Designing a nanobody against a uS10 domain protein

The target is the small ribosomal subunit protein uS10 domain-containing protein from Apansporoblastina.

Target sequence: MSTVVDKKEEIPTIDLGEVRNITITLSGTDRKIMNKFSKEFYDFIQKFDPSAKEPVILPTAEAVFTTRKSPCGNGTATFSKHTLRVFQRKFDLTAHDKNITRVAEFLKNSTIDAQLKVNF

Starting nanobody, numbered sequentially along the chain: QVQLQESGGGLVQAGGSLRLSCAASGTDFRLLNMGWYRQAPGKERELVAGISDGGVRLYADSVKSRFTISRDNAKNTVYLQMNSLKPEDTAVYYCAAGRRGLLYYDYWGQGTQVTVSS

Co-folded model of the target and the binder:
Amino acid sequence: MSTVVDKKEEIPTIDLGEVRNITITLSGTDRKIMNKFSKEFYDFIQKFDPSAKEPVILPTAEAVFTTRKSPCGNGTATFSKHTLRVFQRKFDLTAHDKNITRVAEFLKNSTIDAQLKVNF
Amino acid sequence: QVQLQESGGGLVQAGGSLRLSCAASGTDFRLLNMGWYRQAPGKERELVAGISDGGVRLYADSVKSRFTISRDNAKNTVYLQMNSLKPEDTAVYYCAAGRRGLLYYDYWGQGTQVTVSS
Repeated sequence: MSTVVDKKEEIPTIDLGEVRNITITLSGTDRKIMNKFSKEFYDFIQKFDPSAKEPVILPTAEAVFTTRKSPCGNGTATFSKHTLRVFQRKFDLTAHDKNITRVAEFLKNSTIDAQLKVNF
Repeated sequence: QVQLQESGGGLVQAGGSLRLSCAASGTDFRLLNMGWYRQAPGKERELVAGISDGGVRLYADSVKSRFTISRDNAKNTVYLQMNSLKPEDTAVYYCAAGRRGLLYYDYWGQGTQVTVSS
């Protein structure tokens, strides 16, 4: 009696897992990198969900902050204005649990922040 | 072998916040995918949140934007920040760890009770 044989026969059922609806939000501060990565990621997810719709471009988040420059000679403060922009893209797809792991591995190697929301 | 120790559970009023911690030992923490599960009385254990060894975060839709998972590799610790707590969040919360991916965990903690009173 071999437990190895049982594991091999179960591999197909373990490989797939349940089908789930997934929302993925990508966030980054460089528009060019975000646009390039979004295209690459869209092509990737279509391999296991051919009906996946194009990503939704979410409103850009902006934070404005002011820093004080070097001391002024006459006692007047001088300030610099800075704007941080966060670009966001939302992907909706359907995938098996096994493919969710593959998605996470694809996202791990990017400079873009990724968050997955899964309906269980 | 990997060992996980949860802390930070307790009693909290609805609308309140709580932060759970899970310290890991026995392996290189940077290689672990970490997760938080919960089990309410009479219900099946369910995934709440996960974080990969590369920092990819995953959340169950049921905790929509109220919970945040994070990790501190220097302290070998994963955190679950729980905000806007509801009585429905009452459960035993378990830390989980594994090397195969976000949804596949081989190691489990003992659990910590979270009770949200109305």

Every structure and outcome here is a computer prediction, and none is a measurement of binding.

1. Problem: What happens when the starting binder takes two swaps, Tyr59 to Ser in CDR2 and Gly101 to Pro in CDR3? Solution: A large predicted loss follows, so the start remains the reference. Tyr59 lies against target Gln115 and forms backbone hydrogen bonds with target Leu116 and Val118, while Gly101 grazes target Thr101. The variant cannot be placed reliably. Serine offers less surface and proline restricts the loop, so either could be responsible.

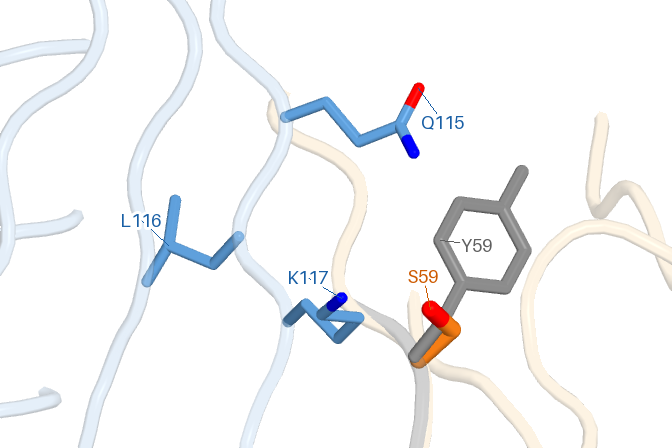
Tyr59 to Ser, overlaid on the reference pose, with the old side chain gray, the new one orange, and target Gln115, Leu116 and Lys117 blue. Dashes in these pictures mark polar contacts in a single prediction; the text counts only contacts that most of the models share.

2. Problem: How does the binder fare with Asp53 to Ser and Tyr59 to Glu, both in CDR2? Solution: It ranks far worse, and the reference stands. Asp53 forms a salt bridge with target Lys108, though it also sits near the like-charged target Glu105. Serine removes that charge while glutamate adds one beside the target strand. No dependable pose emerges, and the two effects cannot yet be separated.

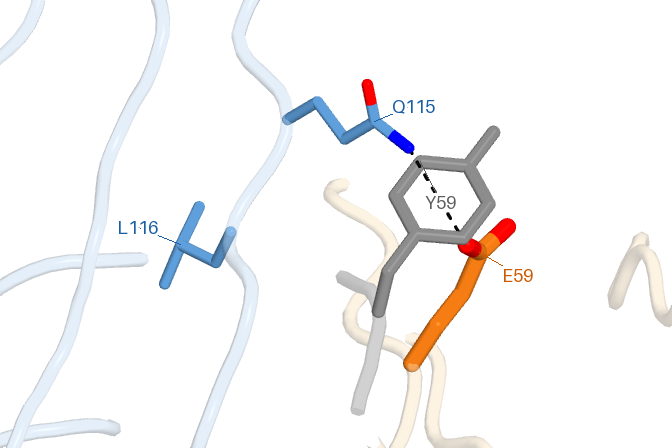
Tyr59 to Glu, with target Gln115 and Leu116.

3. Problem: What if Tyr59 to Glu is paired with Arg30 to Ser in CDR1? Solution: This design is superior by the score and becomes the reference. Position 30 makes no lasting contact before or after. Glu59 keeps both backbone hydrogen bonds and rests against target Lys117 instead of Gln115, which now hydrogen bonds with binder Arg57. An acid beside a lysine is plausibly favorable, but neither swap is tested alone.

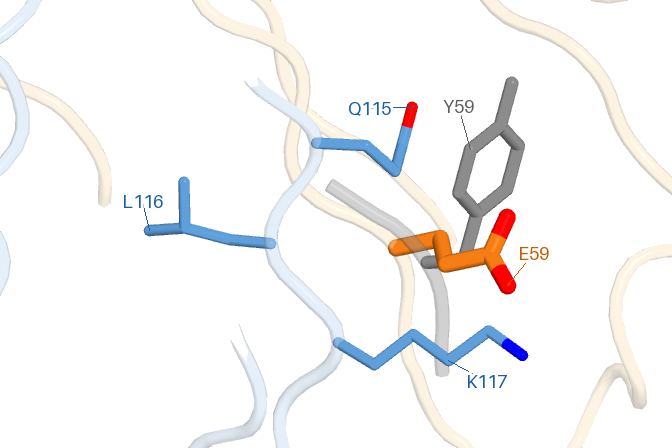
Tyr59 to Glu, with target Gln115, Leu116 and Lys117.

4. Problem: What does Ser52 to Asp do in CDR2? Solution: It is predicted to impair binding severely and is dropped. Ser52 has no persistent target contact, so lost contacts do not explain why the variant's placement becomes uncertain. A second acid beside binder Asp53, near target Glu105, may be repelled.

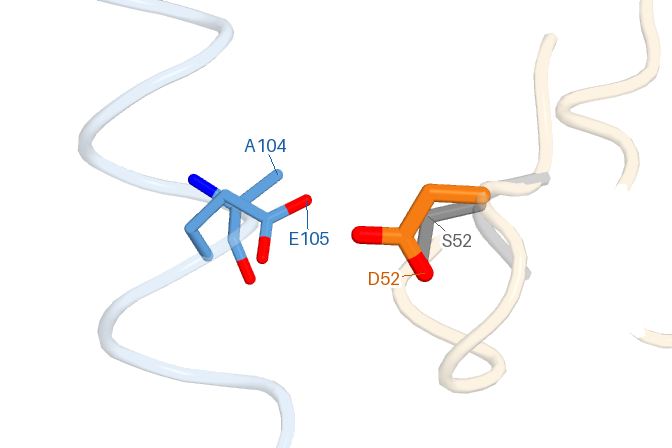
Ser52 to Asp, overlaid on the reference pose, with target Ala104 and Glu105.

5. Problem: What comes of Asp53 to Ser alone? Solution: The design is far inferior by the score, leaving the reference in place. Serine cannot form the salt bridge to target Lys108, and no trustworthy pose remains. That bridge apparently outweighs any repulsion from target Glu105, and this swap could account for design 2.

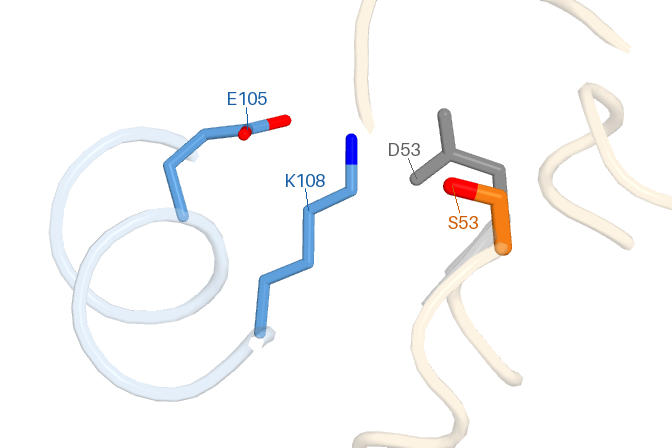
Asp53 to Ser, with target Glu105 and Lys108.

6. Problem: How does Tyr104 to Trp in CDR3 compare? Solution: It gives a much poorer predicted binder and is set aside. Tyr104 leans on target Asp97 and Lys98 and hydrogen bonds to the Lys98 backbone. With tryptophan, the model cannot settle on an arrangement, perhaps because the larger ring does not fit against this helix.

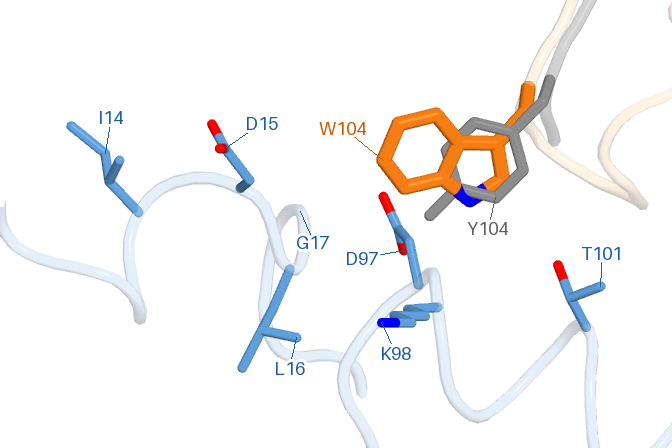
Tyr104 to Trp, with target Leu16, Asp97, Lys98 and Thr101.

7. Problem: What follows from Leu103 to Arg in CDR3? Solution: The predicted loss is large, and the reference holds. Leu103 nestles against target Asp97, Ile100 and Phe120, whereas the arginine variant has no reliable pose. Arginine could in principle pair with the aspartate, but the two hydrophobic neighbors probably suit its charge poorly.

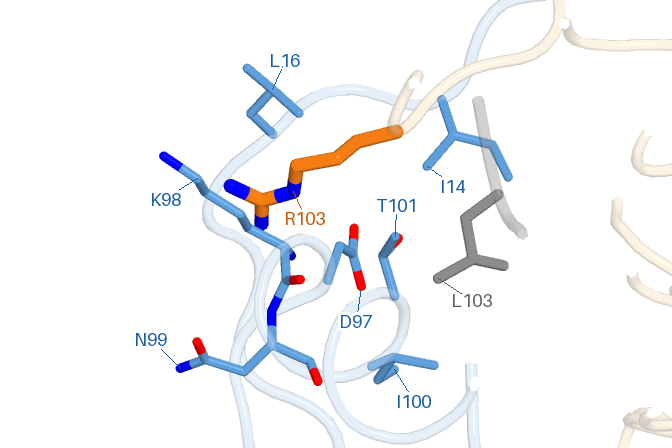
Leu103 to Arg, overlaid on the reference pose, with target Asp97, Ile100 and Thr101.

8. Problem: What is the effect of Val56 to Ile in CDR2 with Leu102 to Asn in CDR3? Solution: The pair ranks much worse and is discarded. Both original residues touch target Ala104, and Val56 also meets target Leu107. The variant's position is unresolved. Added bulk at 56 or added polarity at 102 could disturb this nonpolar patch.

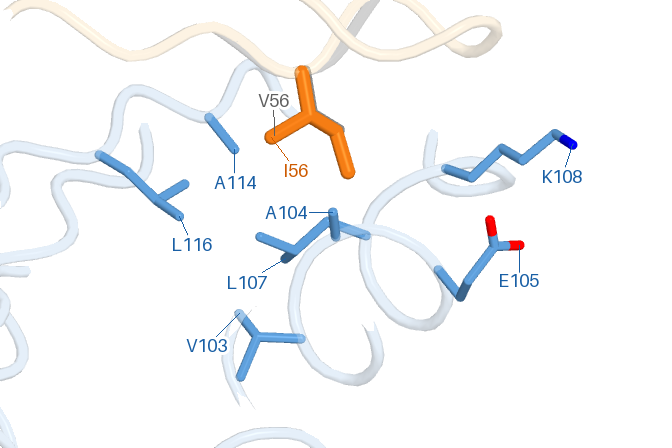
Val56 to Ile, overlaid on the reference pose, with target Ala104, Leu107 and Lys108.

9. Problem: What does Gly55 to Asn bring to CDR2? Solution: It is predicted to improve binding and joins Ser30 and Glu59 in the reference. Gly55 has no regular contact, and Asn55 only brushes target Ala114. However, binder Arg57 gains a backbone hydrogen bond with Ala114. The benefit may be indirect, with the loop shifting to pair further along the target strand.

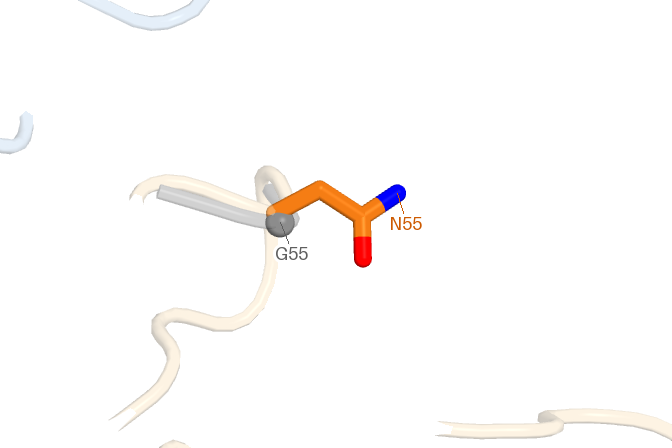
Gly55 to Asn, with no target residue close enough to be drawn.

10. Problem: How does Val56 to Ile perform by itself? Solution: It is markedly inferior by the score, so valine stays. Isoleucine keeps the contacts with target Ala104 and Leu107 and also reaches target Lys108. These contacts do not explain the result, although the extra carbon might crowd a snug site.

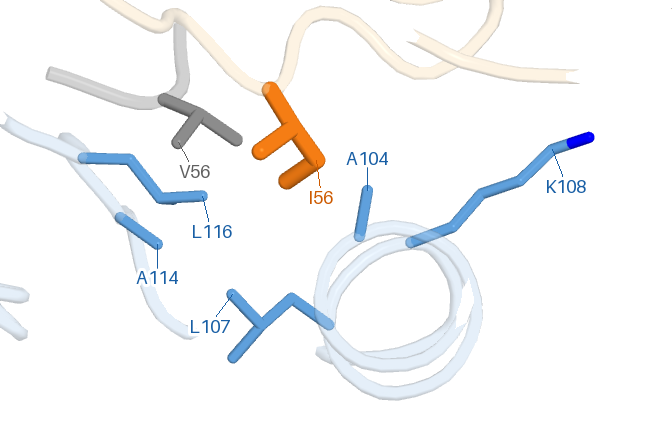
Val56 to Ile, with target Ala104, Leu107 and Lys108.

11. Problem: What happens with Asn55 to Asp and Leu103 to Arg together? Solution: This is a far poorer predicted binder, and neither swap is kept. The light touch on target Ala114 and the leucine's hydrophobic contacts give way to an uncertain pose. Arg103 already causes a large predicted loss in design 7, so little can be inferred about Asp55.

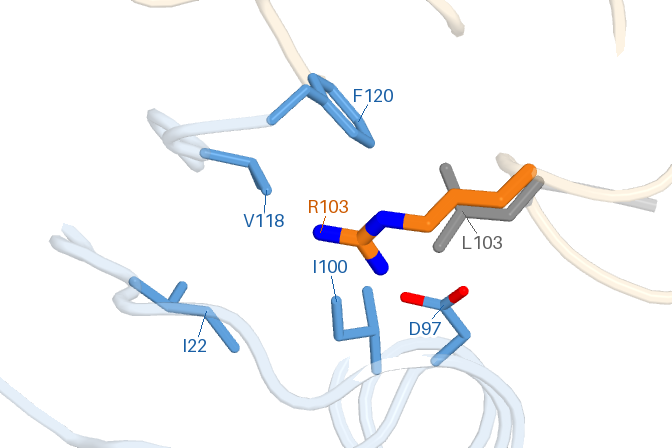
Leu103 to Arg, overlaid on the reference pose, with target Asp97, Ile100, Val118 and Phe120.

12. Problem: How do Gly54 to Arg in CDR2 and Leu103 to Phe combine? Solution: They bring a steep predicted loss, leaving the reference unchanged. Gly54 skims target Lys108, where arginine would add bulk and like charge. Phenylalanine stays hydrophobic but may be too large beside target Ile100 and Phe120. The model finds no convincing pose, and neither swap can be singled out.

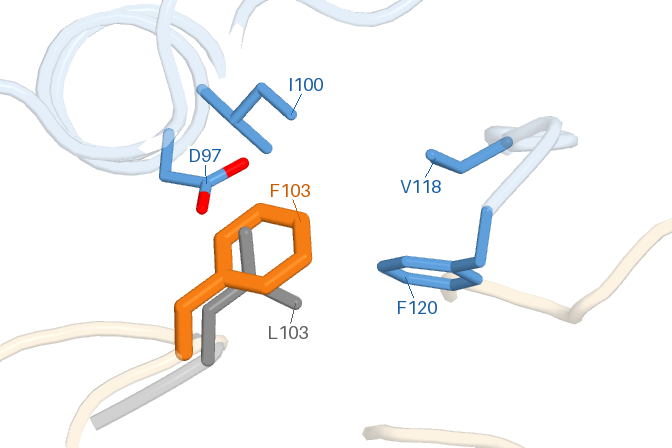
Leu103 to Phe, overlaid on the reference pose, with target Asp97, Ile100, Val118 and Phe120.

13. Problem: What changes with Arg57 to Lys in CDR2? Solution: The design ranks worse, and arginine is retained. Lysine preserves the backbone hydrogen bonds with target Ala114 and Leu116, but loses the salt bridge to target Asp113 and both the hydrogen bond and packing with target Gln115. Arginine's longer reach and broad guanidinium group seem to matter beyond its charge.

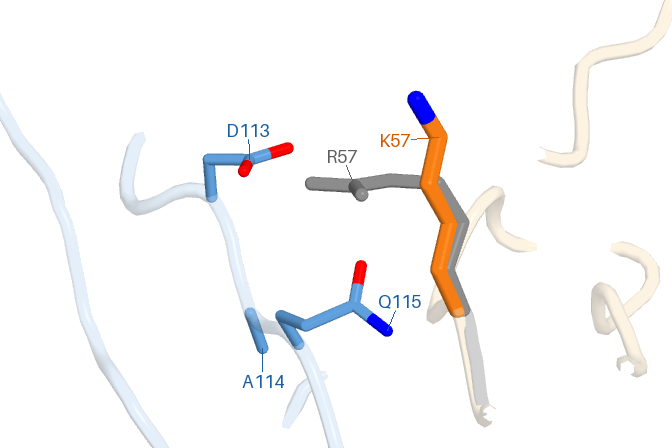
Arg57 to Lys, with target Asp113, Ala114 and Gln115.

14. Problem: Where does Tyr104 to Asn leave the design? Solution: It ranks about level with the reference, which stays. The contacts with target Asp97 and Lys98 disappear, as does binder Leu102's contact with target Ala104. Binder Asp53 also no longer sits close to target Glu105. Either that relief offsets the losses, or the tyrosine contributes little.

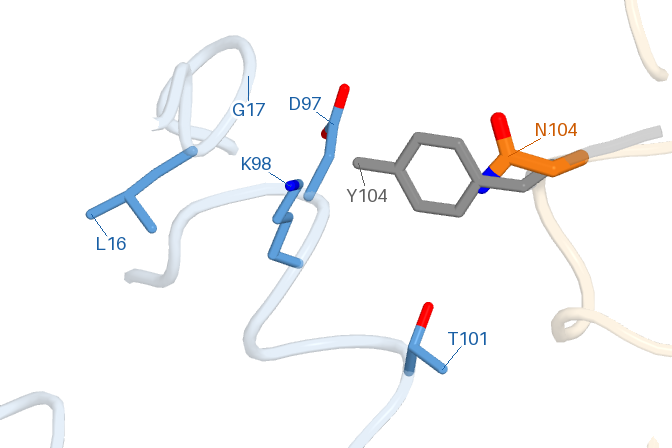
Tyr104 to Asn, with target Asp97, Lys98 and Thr101.

15. Problem: And what about Tyr104 to Lys? Solution: Predicted binding is essentially unchanged, and Tyr104 remains. Lysine forms no lasting contact, even with target Asp97, and binder Asp53 again loses its closeness to target Glu105. Taken together, the swaps at 104 suggest that the tyrosine's contacts are dispensable but a bulkier ring is costly.

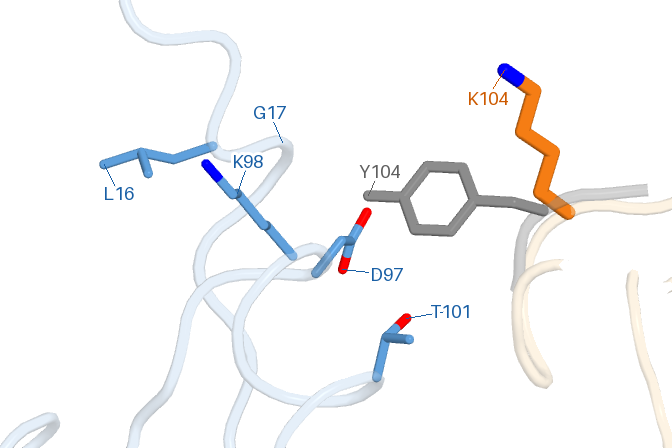
Tyr104 to Lys, with target Asp97, Lys98 and Thr101.

16. Problem: What results from Gly54 to Leu? Solution: It is predicted to impair binding greatly and is not adopted. Glycine's slight contact with target Lys108 gives way to an ill-defined pose. Since the uncharged leucine fares badly, as does the design carrying Arg54, this position may need glycine's small size or backbone flexibility.

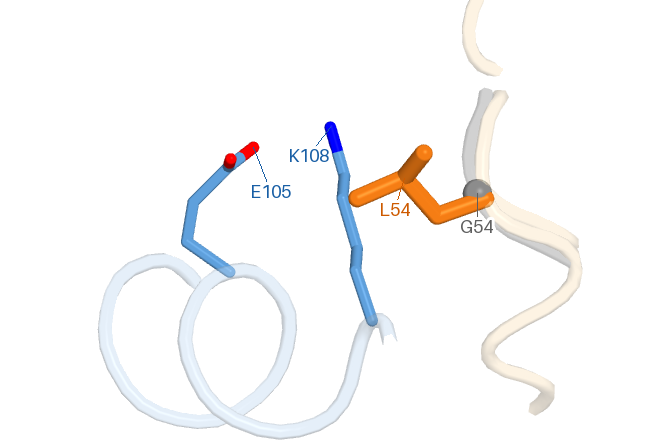
Gly54 to Leu, overlaid on the reference pose, with target Glu105 and Lys108.

Design 9 is the best overall, carrying Arg30 to Ser, Gly55 to Asn and Tyr59 to Glu. It is a far better predicted binder than the start, with moderate confidence in its interface.

Final sequence: QVQLQESGGGLVQAGGSLRLSCAASGTDFSLLNMGWYRQAPGKERELVAGISDGNVRLEADSVKSRFTISRDNAKNTVYLQMNSLKPEDTAVYYCAAGRRGLLYYDYWGQGTQVTVSS

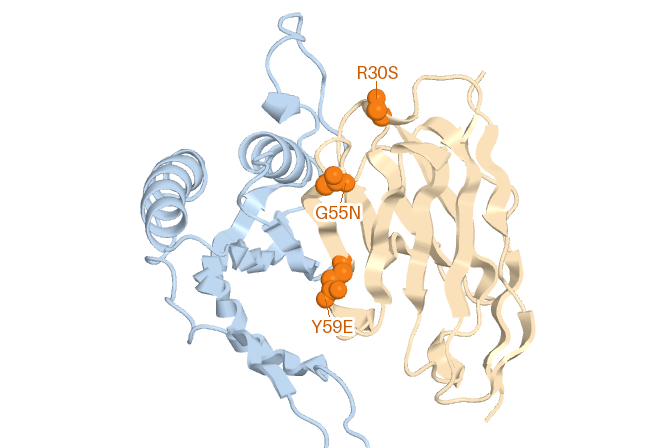
The final complex, with the target pale blue, the binder pale orange, and side chains that differ from the start as orange spheres.

The predictions favor a binder whose backbone pairs with the target strand, with Arg57, Glu59 and Asp61 hydrogen bonding along target Ala114, Leu116 and Val118. Complementary charges accompany this pairing: in the final model, binder Arg57 forms a salt bridge with target Asp113, and binder Glu59 forms one with target Lys117. On the neighboring helix, target Lys108 calls for an acid at binder position 53. Asparagine is preferred to glycine at 55, probably for loop shape.

The nonpolar surface appears to want closely fitted hydrophobic side chains: binder Val56 against target Ala104 and Leu107, and binder Leu103 against target Ile100 and Phe120. Binder Leu47, Leu58 and Ala60 also cover Phe120, though they are never varied. Binder position 104 tolerates tyrosine, asparagine or lysine. In the binder, the predictions argue against an acid at 52, serine at 53, bulk at 54, isoleucine at 56, lysine at 57, arginine at 103 and tryptophan at 104.